Client: The target is a bacterial molybdopterin synthase sulfur carrier subunit: MAVKVIIPTALRQYTAGQSTVTVEGATVGEALQQLTAQHPEFGQQIFDAAGQLRSFVNIYRNDDDVRYLDGLQTTISDRDDLSIIPAIAGGL
The starting antibody Fv is: VH: QVQLVQSGAEVKKPGSSVKVSCKASGGSLRNYYIHWVRQAPGQGLEWIGRIVVRYGPTNYNQKFKGRATITADKSTSTAYMELSSLRSEDTAVYYCARADYEDFDILAYWGQGTLVTVSS VL: QIQLTQSPSSLSASVGDRVTITCSASSSVGVDYWYQQKPGKAPKAWIYYATNLHSGVPSRFSGSGSGTDYTLTISSLQPEDFATYYCQQVGLLTSTFGGGTKVEIK

Backbone model:
Amino acid sequence: MAVKVIIPTALRQYTAGQSTVTVEGATVGEALQQLTAQHPEFGQQIFDAAGQLRSFVNIYRNDDDVRYLDGLQTTISDRDDLSIIPAIAGGL
Amino acid sequence: QVQLVQSGAEVKKPGSSVKVSCKASGGSLRNYYIHWVRQAPGQGLEWIGRIVVRYGPTNYNQKFKGRATITADKSTSTAYMELSSLRSEDTAVYYCARADYEDFDILAYWGQGTLVTVSS
Amino acid sequence: QIQLTQSPSSLSASVGDRVTITCSASSSVGVDYWYQQKPGKAPKAWIYYATNLHSGVPSRFSGSGSGTDYTLTISSLQPEDFATYYCQQVGLLTSTFGGGTKVEIK
């Protein structure tokens, strides 16, 4: 499934200036892996050295924060978009 | 077409709090940021923080963490910035600004500014 | 925390002069934006992505730079260009403005 990933401004330098990147994947995790394969430097910004998503990286499938769904195993379709939002989530 | 209208000027005493509102009208409802920026008299622009209005996450200038709280009410298209424990050096014009929709994220739309004066 | 140093902090120049304003970042980040502000007014979007003029900006303005060093250039200064210019960097979690450069017409 092809999905549109919306790239935050601070990271667009790592996706060749693109504000969106289309990748394939059946889950959020697979889509991010494909995005990293196409743009390794972008992957270094959102994943730590252990391969875990950095804590300040929030992923939304459409309007839904994937942390309240199935996390990186959240399923996606070709009608979805993913938004990557670097922010300190909620509480301190 | 996007317009940002801010609440009126305020005079506050040291130690109190102020909450400035910023109502957006027009424009797309997709992903956008509201930033808060202040400018003390005769001084430069100082970034306070931002909110992703669609989703709610915020980021703050470390200088203001613990004192500034940025919120938004998506149903009324209104963002708020509250600054607590006010001091005289907090006297400034407080602006809200919206990053241009999607491709550029430049602060293309600015409110008229809200003068907050902190004096005893 | 990124520091942006604008130089000069102020300048006076004559109509027709070429004016160059610099913005230097403390680390290699994108300093992508410039704003013009006139006294008593809110800032206006001026240059985005280092080189692109925002809508309505006269062609005598240009932007350049990458890495840590960025410039805004006015090829032939006009009386209406009297203003303060600010650069802005947008990071992953925070943003920073430069200290501003005030341009005065002699």
Where is the site?

Consultant: It spans a short helix, T9 to R12, a hydrophobic surface including F56, Y60, I85 and P86, and the acidic D63 and D81. Bare residues are the target's, while H: and L: mark the binder's heavy and light chains, each numbered sequentially. All structures and effects on binding are computed, not measured.

Client: Does binding survive L:Y49W with L:L92T intact?

Consultant: No, it is predicted to weaken sharply. L:Y49 hydrogen-bonds to R12, and L:L92 rests against L11, F56 and P86. The mutant has no reliable pose, and neither change can be singled out.

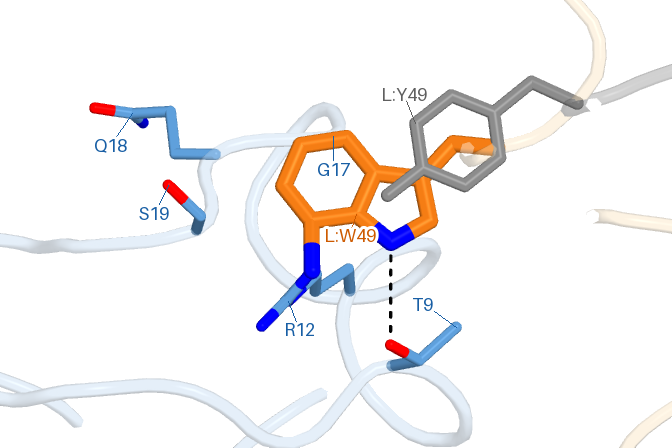
L:Y49W near T9, R12 and S19, with the old side chain gray, the new orange and target residues blue. These views use one predicted model apiece and draw its polar contacts as dashes; the text follows the consensus of the predictions, so the two can differ.

Client: Does L:Y33L with L:L93V improve complementarity?

Consultant: No, modelled binding worsens. L:Y33 only grazes T9, whereas L:L93 covers F56, P86 and A87. Disturbed packing is plausible, but the mutant's placement is uncertain.

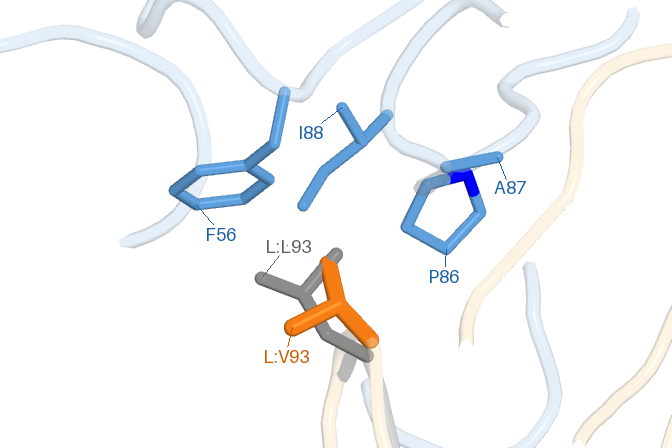
L:L93V beside F56, P86 and A87.

Client: Which way does H:P57V shift affinity?

Consultant: Upward, by prediction. Proline barely reaches Y60 and A87, while valine packs against Y60 and I85, probably fitting that hydrophobic surface better. L:V90 also gains contact with T9. This becomes the running best.

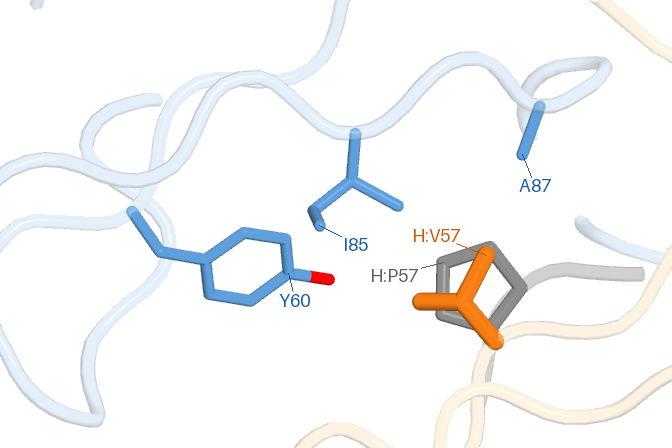
H:P57V beside Y60, I85 and A87.

Client: Does binding survive H:R54K?

Consultant: Not intact; predicted binding weakens. In CDR-H2, arginine touches N62 and forms salt bridges with D63 and D81. Lysine keeps only the D63 bridge, and H:Y55 loses its bond to S83. Charge alone seems insufficient.

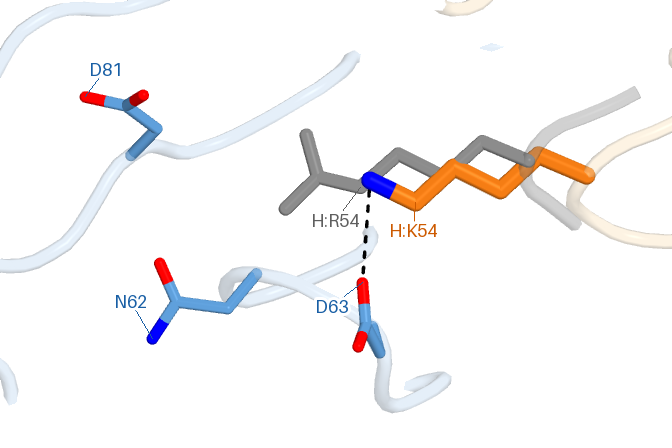
H:R54K beside N62, D63 and D81.

Client: Does H:R54W improve the fit?

Consultant: No, computed binding worsens. Tryptophan lies against D63 and hydrogen-bonds to it, but a neutral ring cannot replace the salt bridges, which likely explains the loss.

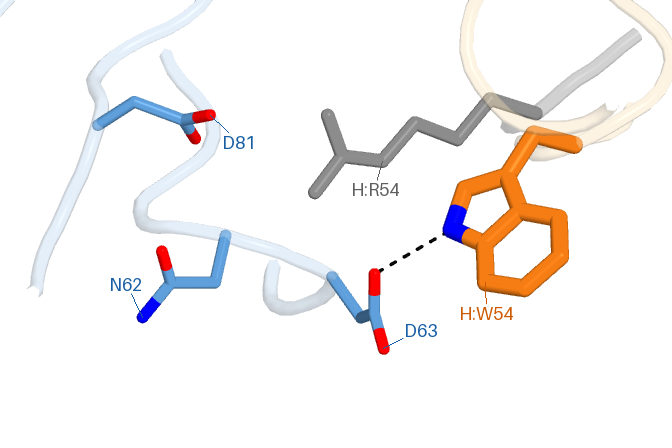
H:R54W beside N62, D63 and D81.

Client: Predict how H:N59L with H:Y101D shifts affinity.

Consultant: Neither way; expected affinity is similar. H:N59L trades a hydrogen bond to P86's backbone for packing on A87, and H:R50 takes over that bond, perhaps compensating. H:Y101D gives up I6 and T20 and merely brushes S19. Neither change is kept.

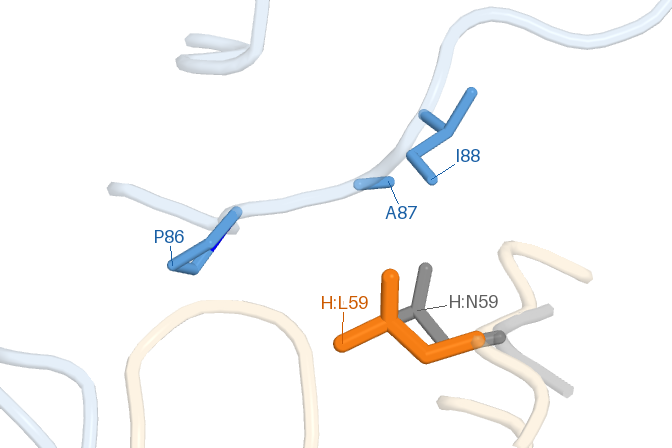
H:N59L beside P86, A87 and I88.

Client: Does binding survive H:N31S intact?

Consultant: Yes, it is predicted to hold. Neither side chain makes steady contact from this CDR-H1 position, and the running best stands.

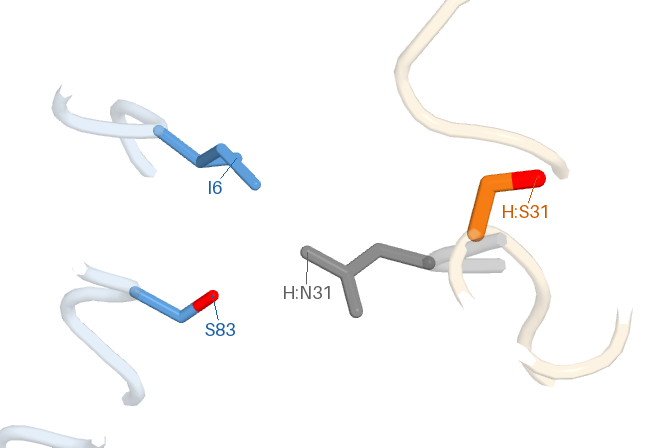
H:N31S near I6 and S83.

Client: Does H:R54V with L:L92V improve complementarity?

Consultant: No, modelled binding is far worse, with no dependable pose. Valine cannot form H:R54's salt bridges and is shorter than L:L92, which spans A10, L11, F56 and P86. Either loss could matter.

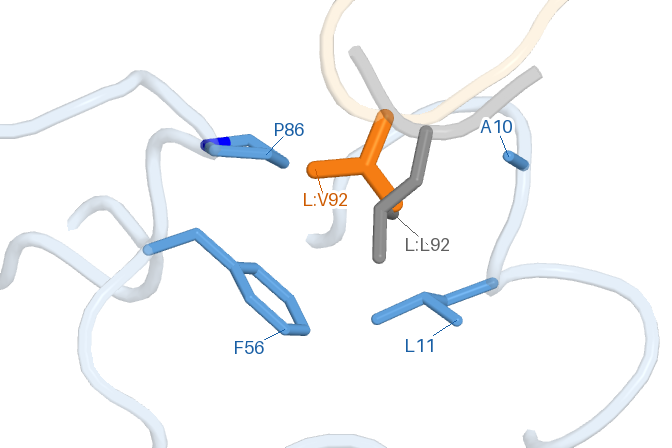
L:L92V laid onto the earlier pose, beside A10, L11, F56 and P86.

Client: Where does H:N31W move affinity?

Consultant: Predicted affinity hardly moves. Tryptophan reaches I6 where asparagine has no stable partner, but that contact apparently adds little, and the change is dropped.

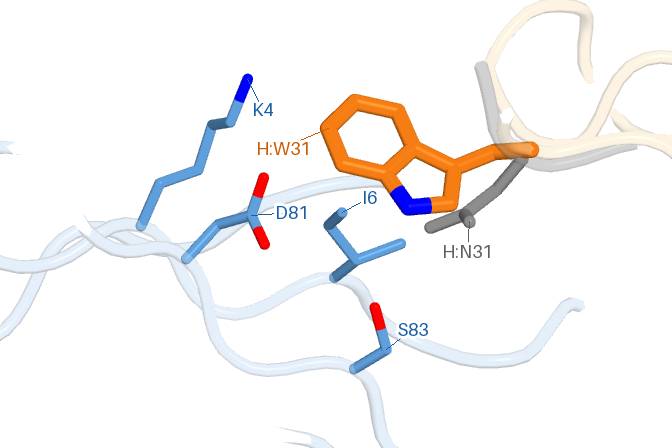
H:N31W near K4, I6, D81 and S83.

Client: Does binding withstand L:L92I?

Consultant: Yes, computed binding is about equal. Isoleucine retains A10, L11, F56 and P86, suggesting that a hydrophobe of leucine's size suffices. H:E102 adds a backbone bond to S19, but the running best stays.

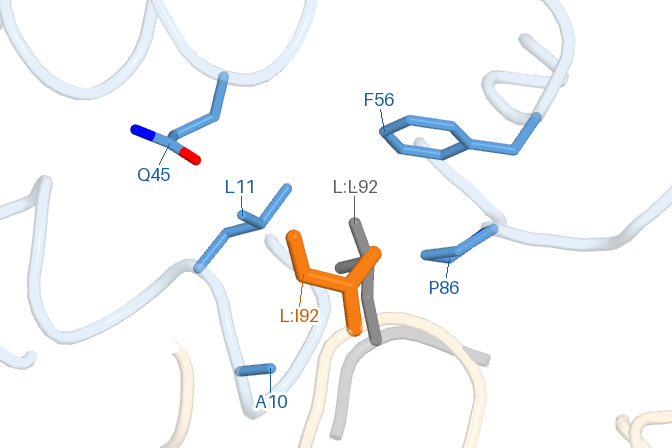
L:L92I beside A10, L11, F56 and P86.

Client: Does L:Y49D with L:L92G improve the interface?

Consultant: No, predicted binding falls steeply, and the mutant cannot be placed confidently. The changes remove both the ring lying against R12 and leucine's hydrophobic bulk, so their effects are inseparable.

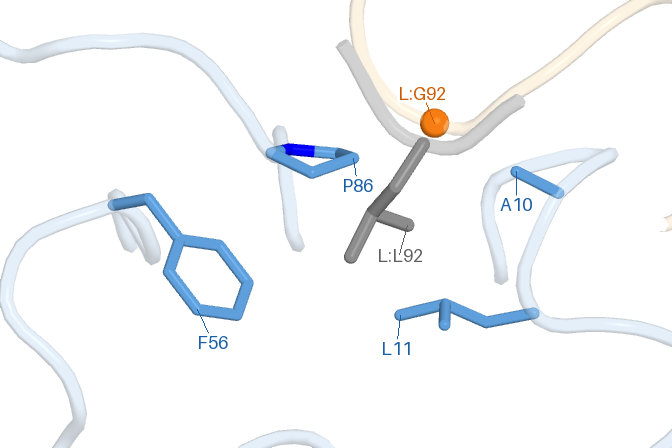
L:L92G beside A10, L11, F56 and P86.

Client: Which direction does L:G91Y take affinity?

Consultant: Far downward, by prediction. This CDR-L3 glycine just grazes A10. Tyrosine may crowd the helix or distort the loop, though no trustworthy pose emerges to confirm either.

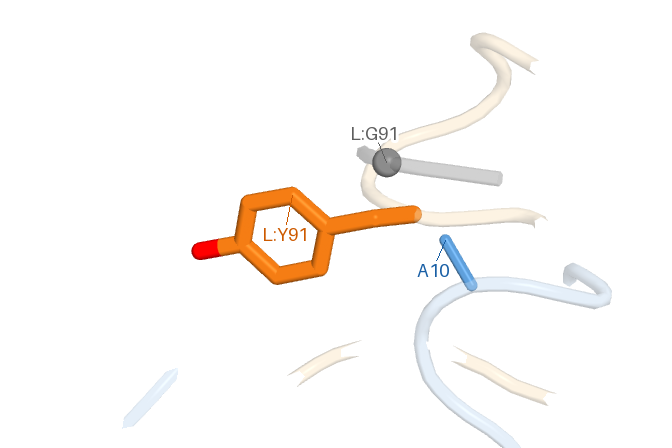
L:G91Y near A10.

Client: Does binding survive H:F104D with L:V90A?

Consultant: Yes, and it is predicted to improve. Phenylalanine only skims T9 and R12, whereas aspartate nestles against T9, hydrogen-bonding to its side chain and backbone. L:V90A surrenders T9 packing and barely meets A10. Polar pairing may suit T9, but neither change is tested alone. Both join the running best.

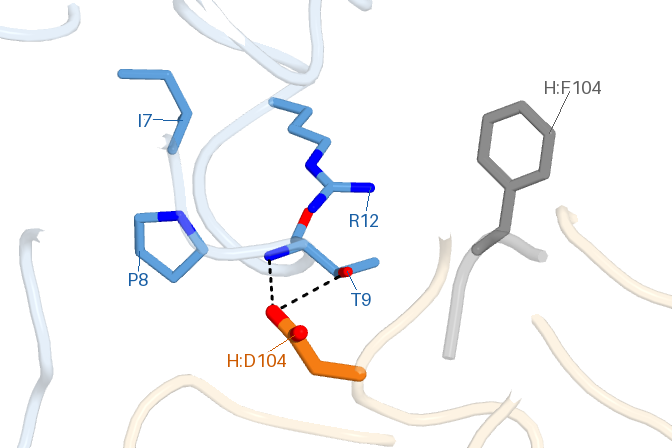
H:F104D near P8, T9 and R12, with the old binder laid onto the new pose.

Client: Does H:E102N improve complementarity?

Consultant: No, modelled binding is essentially unchanged. Both residues bond to R12 through their own backbone, which may explain the tie. Glutamate stays.

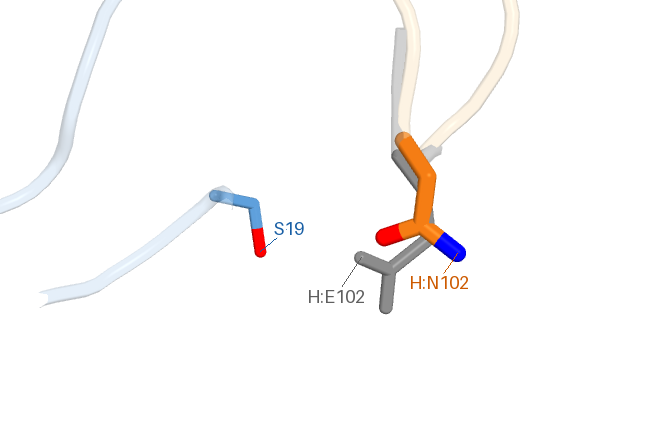
H:E102N near S19.

Client: Predict the shift for H:R54N with L:L93I.

Consultant: Downward; expected affinity drops greatly. Asparagine reduces the D63 salt bridge to a hydrogen bond, while isoleucine keeps F56, P86, A87 and I88. Lost charge may contribute, but the contacts don't account for so large a drop.

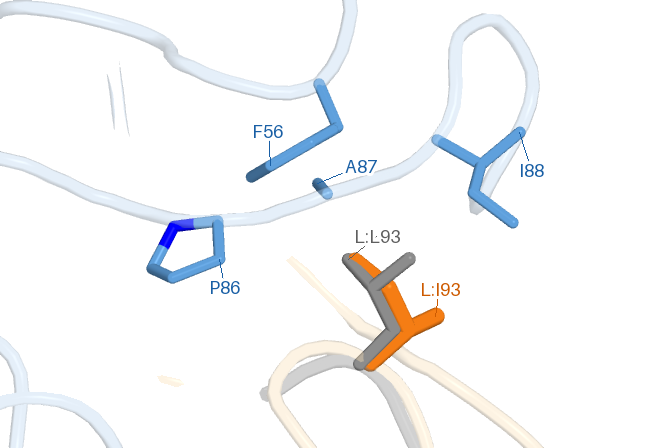
L:L93I beside F56, P86, A87 and I88.

Client: Does binding survive H:Y55K intact?

Consultant: No, it weakens in the prediction. Lysine retains Y60, N62 and I85 and adds a salt bridge to D63, but loses tyrosine's packing and hydrogen bond with S83. L:L93 also leaves F56. New contacts from H:R30 to D81 and H:N31 to S83 apparently cannot replace the ring and its hydroxyl.

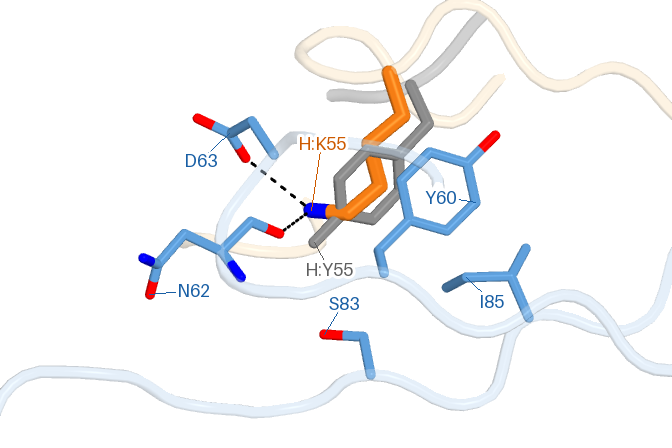
H:Y55K beside Y60, D63, S83 and I85.

Client: Does H:E102D improve the fit?

Consultant: Yes, computed binding improves greatly, making this the running best. The backbone bond moves from R12 to S19, and aspartate packs against I6. H:R54 gains N62, L:V31 gains T9 and L:Y49 bonds to R12, though L:L93 loses F56. Since asparagine brings no gain, shortness and charge together may reseat CDR-H3.

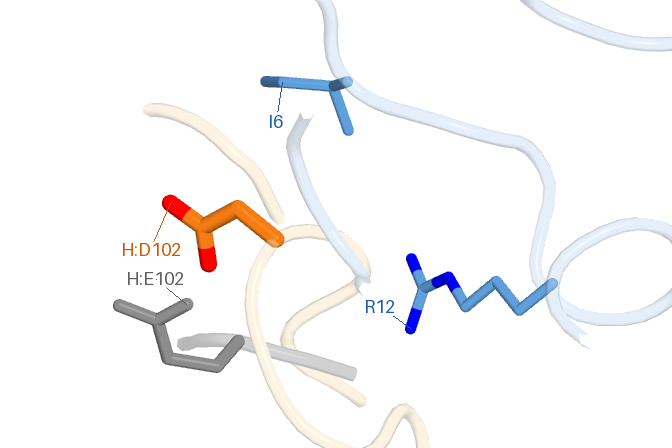
H:E102D near I6 and R12, with the old binder laid onto the new pose.

Client: Which way does H:R54T with H:Y55E shift affinity?

Consultant: Steeply downward in the prediction, with no credible pose. The arginine bridging D63 and D81 and the ring covering Y60 and I85 both vanish, and the acidic patch probably repels glutamate.

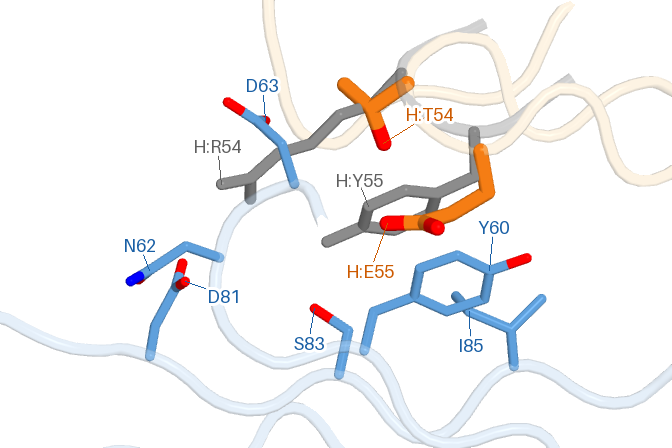
H:R54T and H:Y55E laid onto the earlier pose, beside Y60, D63, D81 and I85.

Client: Which design is best overall?

Consultant: The one carrying H:P57V, H:E102D, H:F104D and L:V90A, predicted to bind far better than the start, with a confidently modelled interface: VH: QVQLVQSGAEVKKPGSSVKVSCKASGGSLRNYYIHWVRQAPGQGLEWIGRIVVRYGVTNYNQKFKGRATITADKSTSTAYMELSSLRSEDTAVYYCARADYDDDDILAYWGQGTLVTVSS VL: QIQLTQSPSSLSASVGDRVTITCSASSSVGVDYWYQQKPGKAPKAWIYYATNLHSGVPSRFSGSGSGTDYTLTISSLQPEDFATYYCQQAGLLTSTFGGGTKVEIK

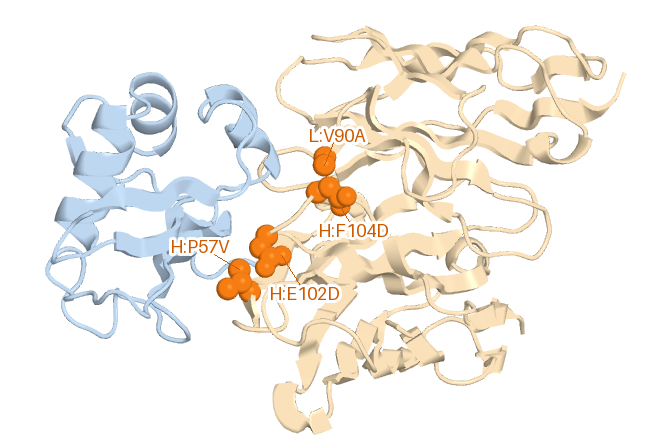
The final complex, with the target pale blue, the binder pale orange and side chains differing from the start as orange spheres.

Client: What does this target want from a binder?

Consultant: In CDR-H2, the predictions favor H:R54 bridging D63 and D81, aromatic H:Y55 lying across Y60 and I85 while bonding to S83, and a small hydrophobe, H:V57, alongside. In CDR-H3 they favor short acidic side chains: H:D102 near I6 and, at least when paired with L:A90, H:D104 near T9. CDR-L3 supplies hydrophobic cover, with leucine or isoleucine at L:92 against L11, F56 and P86, and L:L93 along P86 to I88.

H:31 tolerates both small and large residues. The predictions disfavor replacing H:R54 or H:Y55, even with lysine, and putting a bulky ring at L:G91. Shrinking L:L92 or altering L:Y49 or L:L93 also looks risky, although that evidence comes only from paired changes.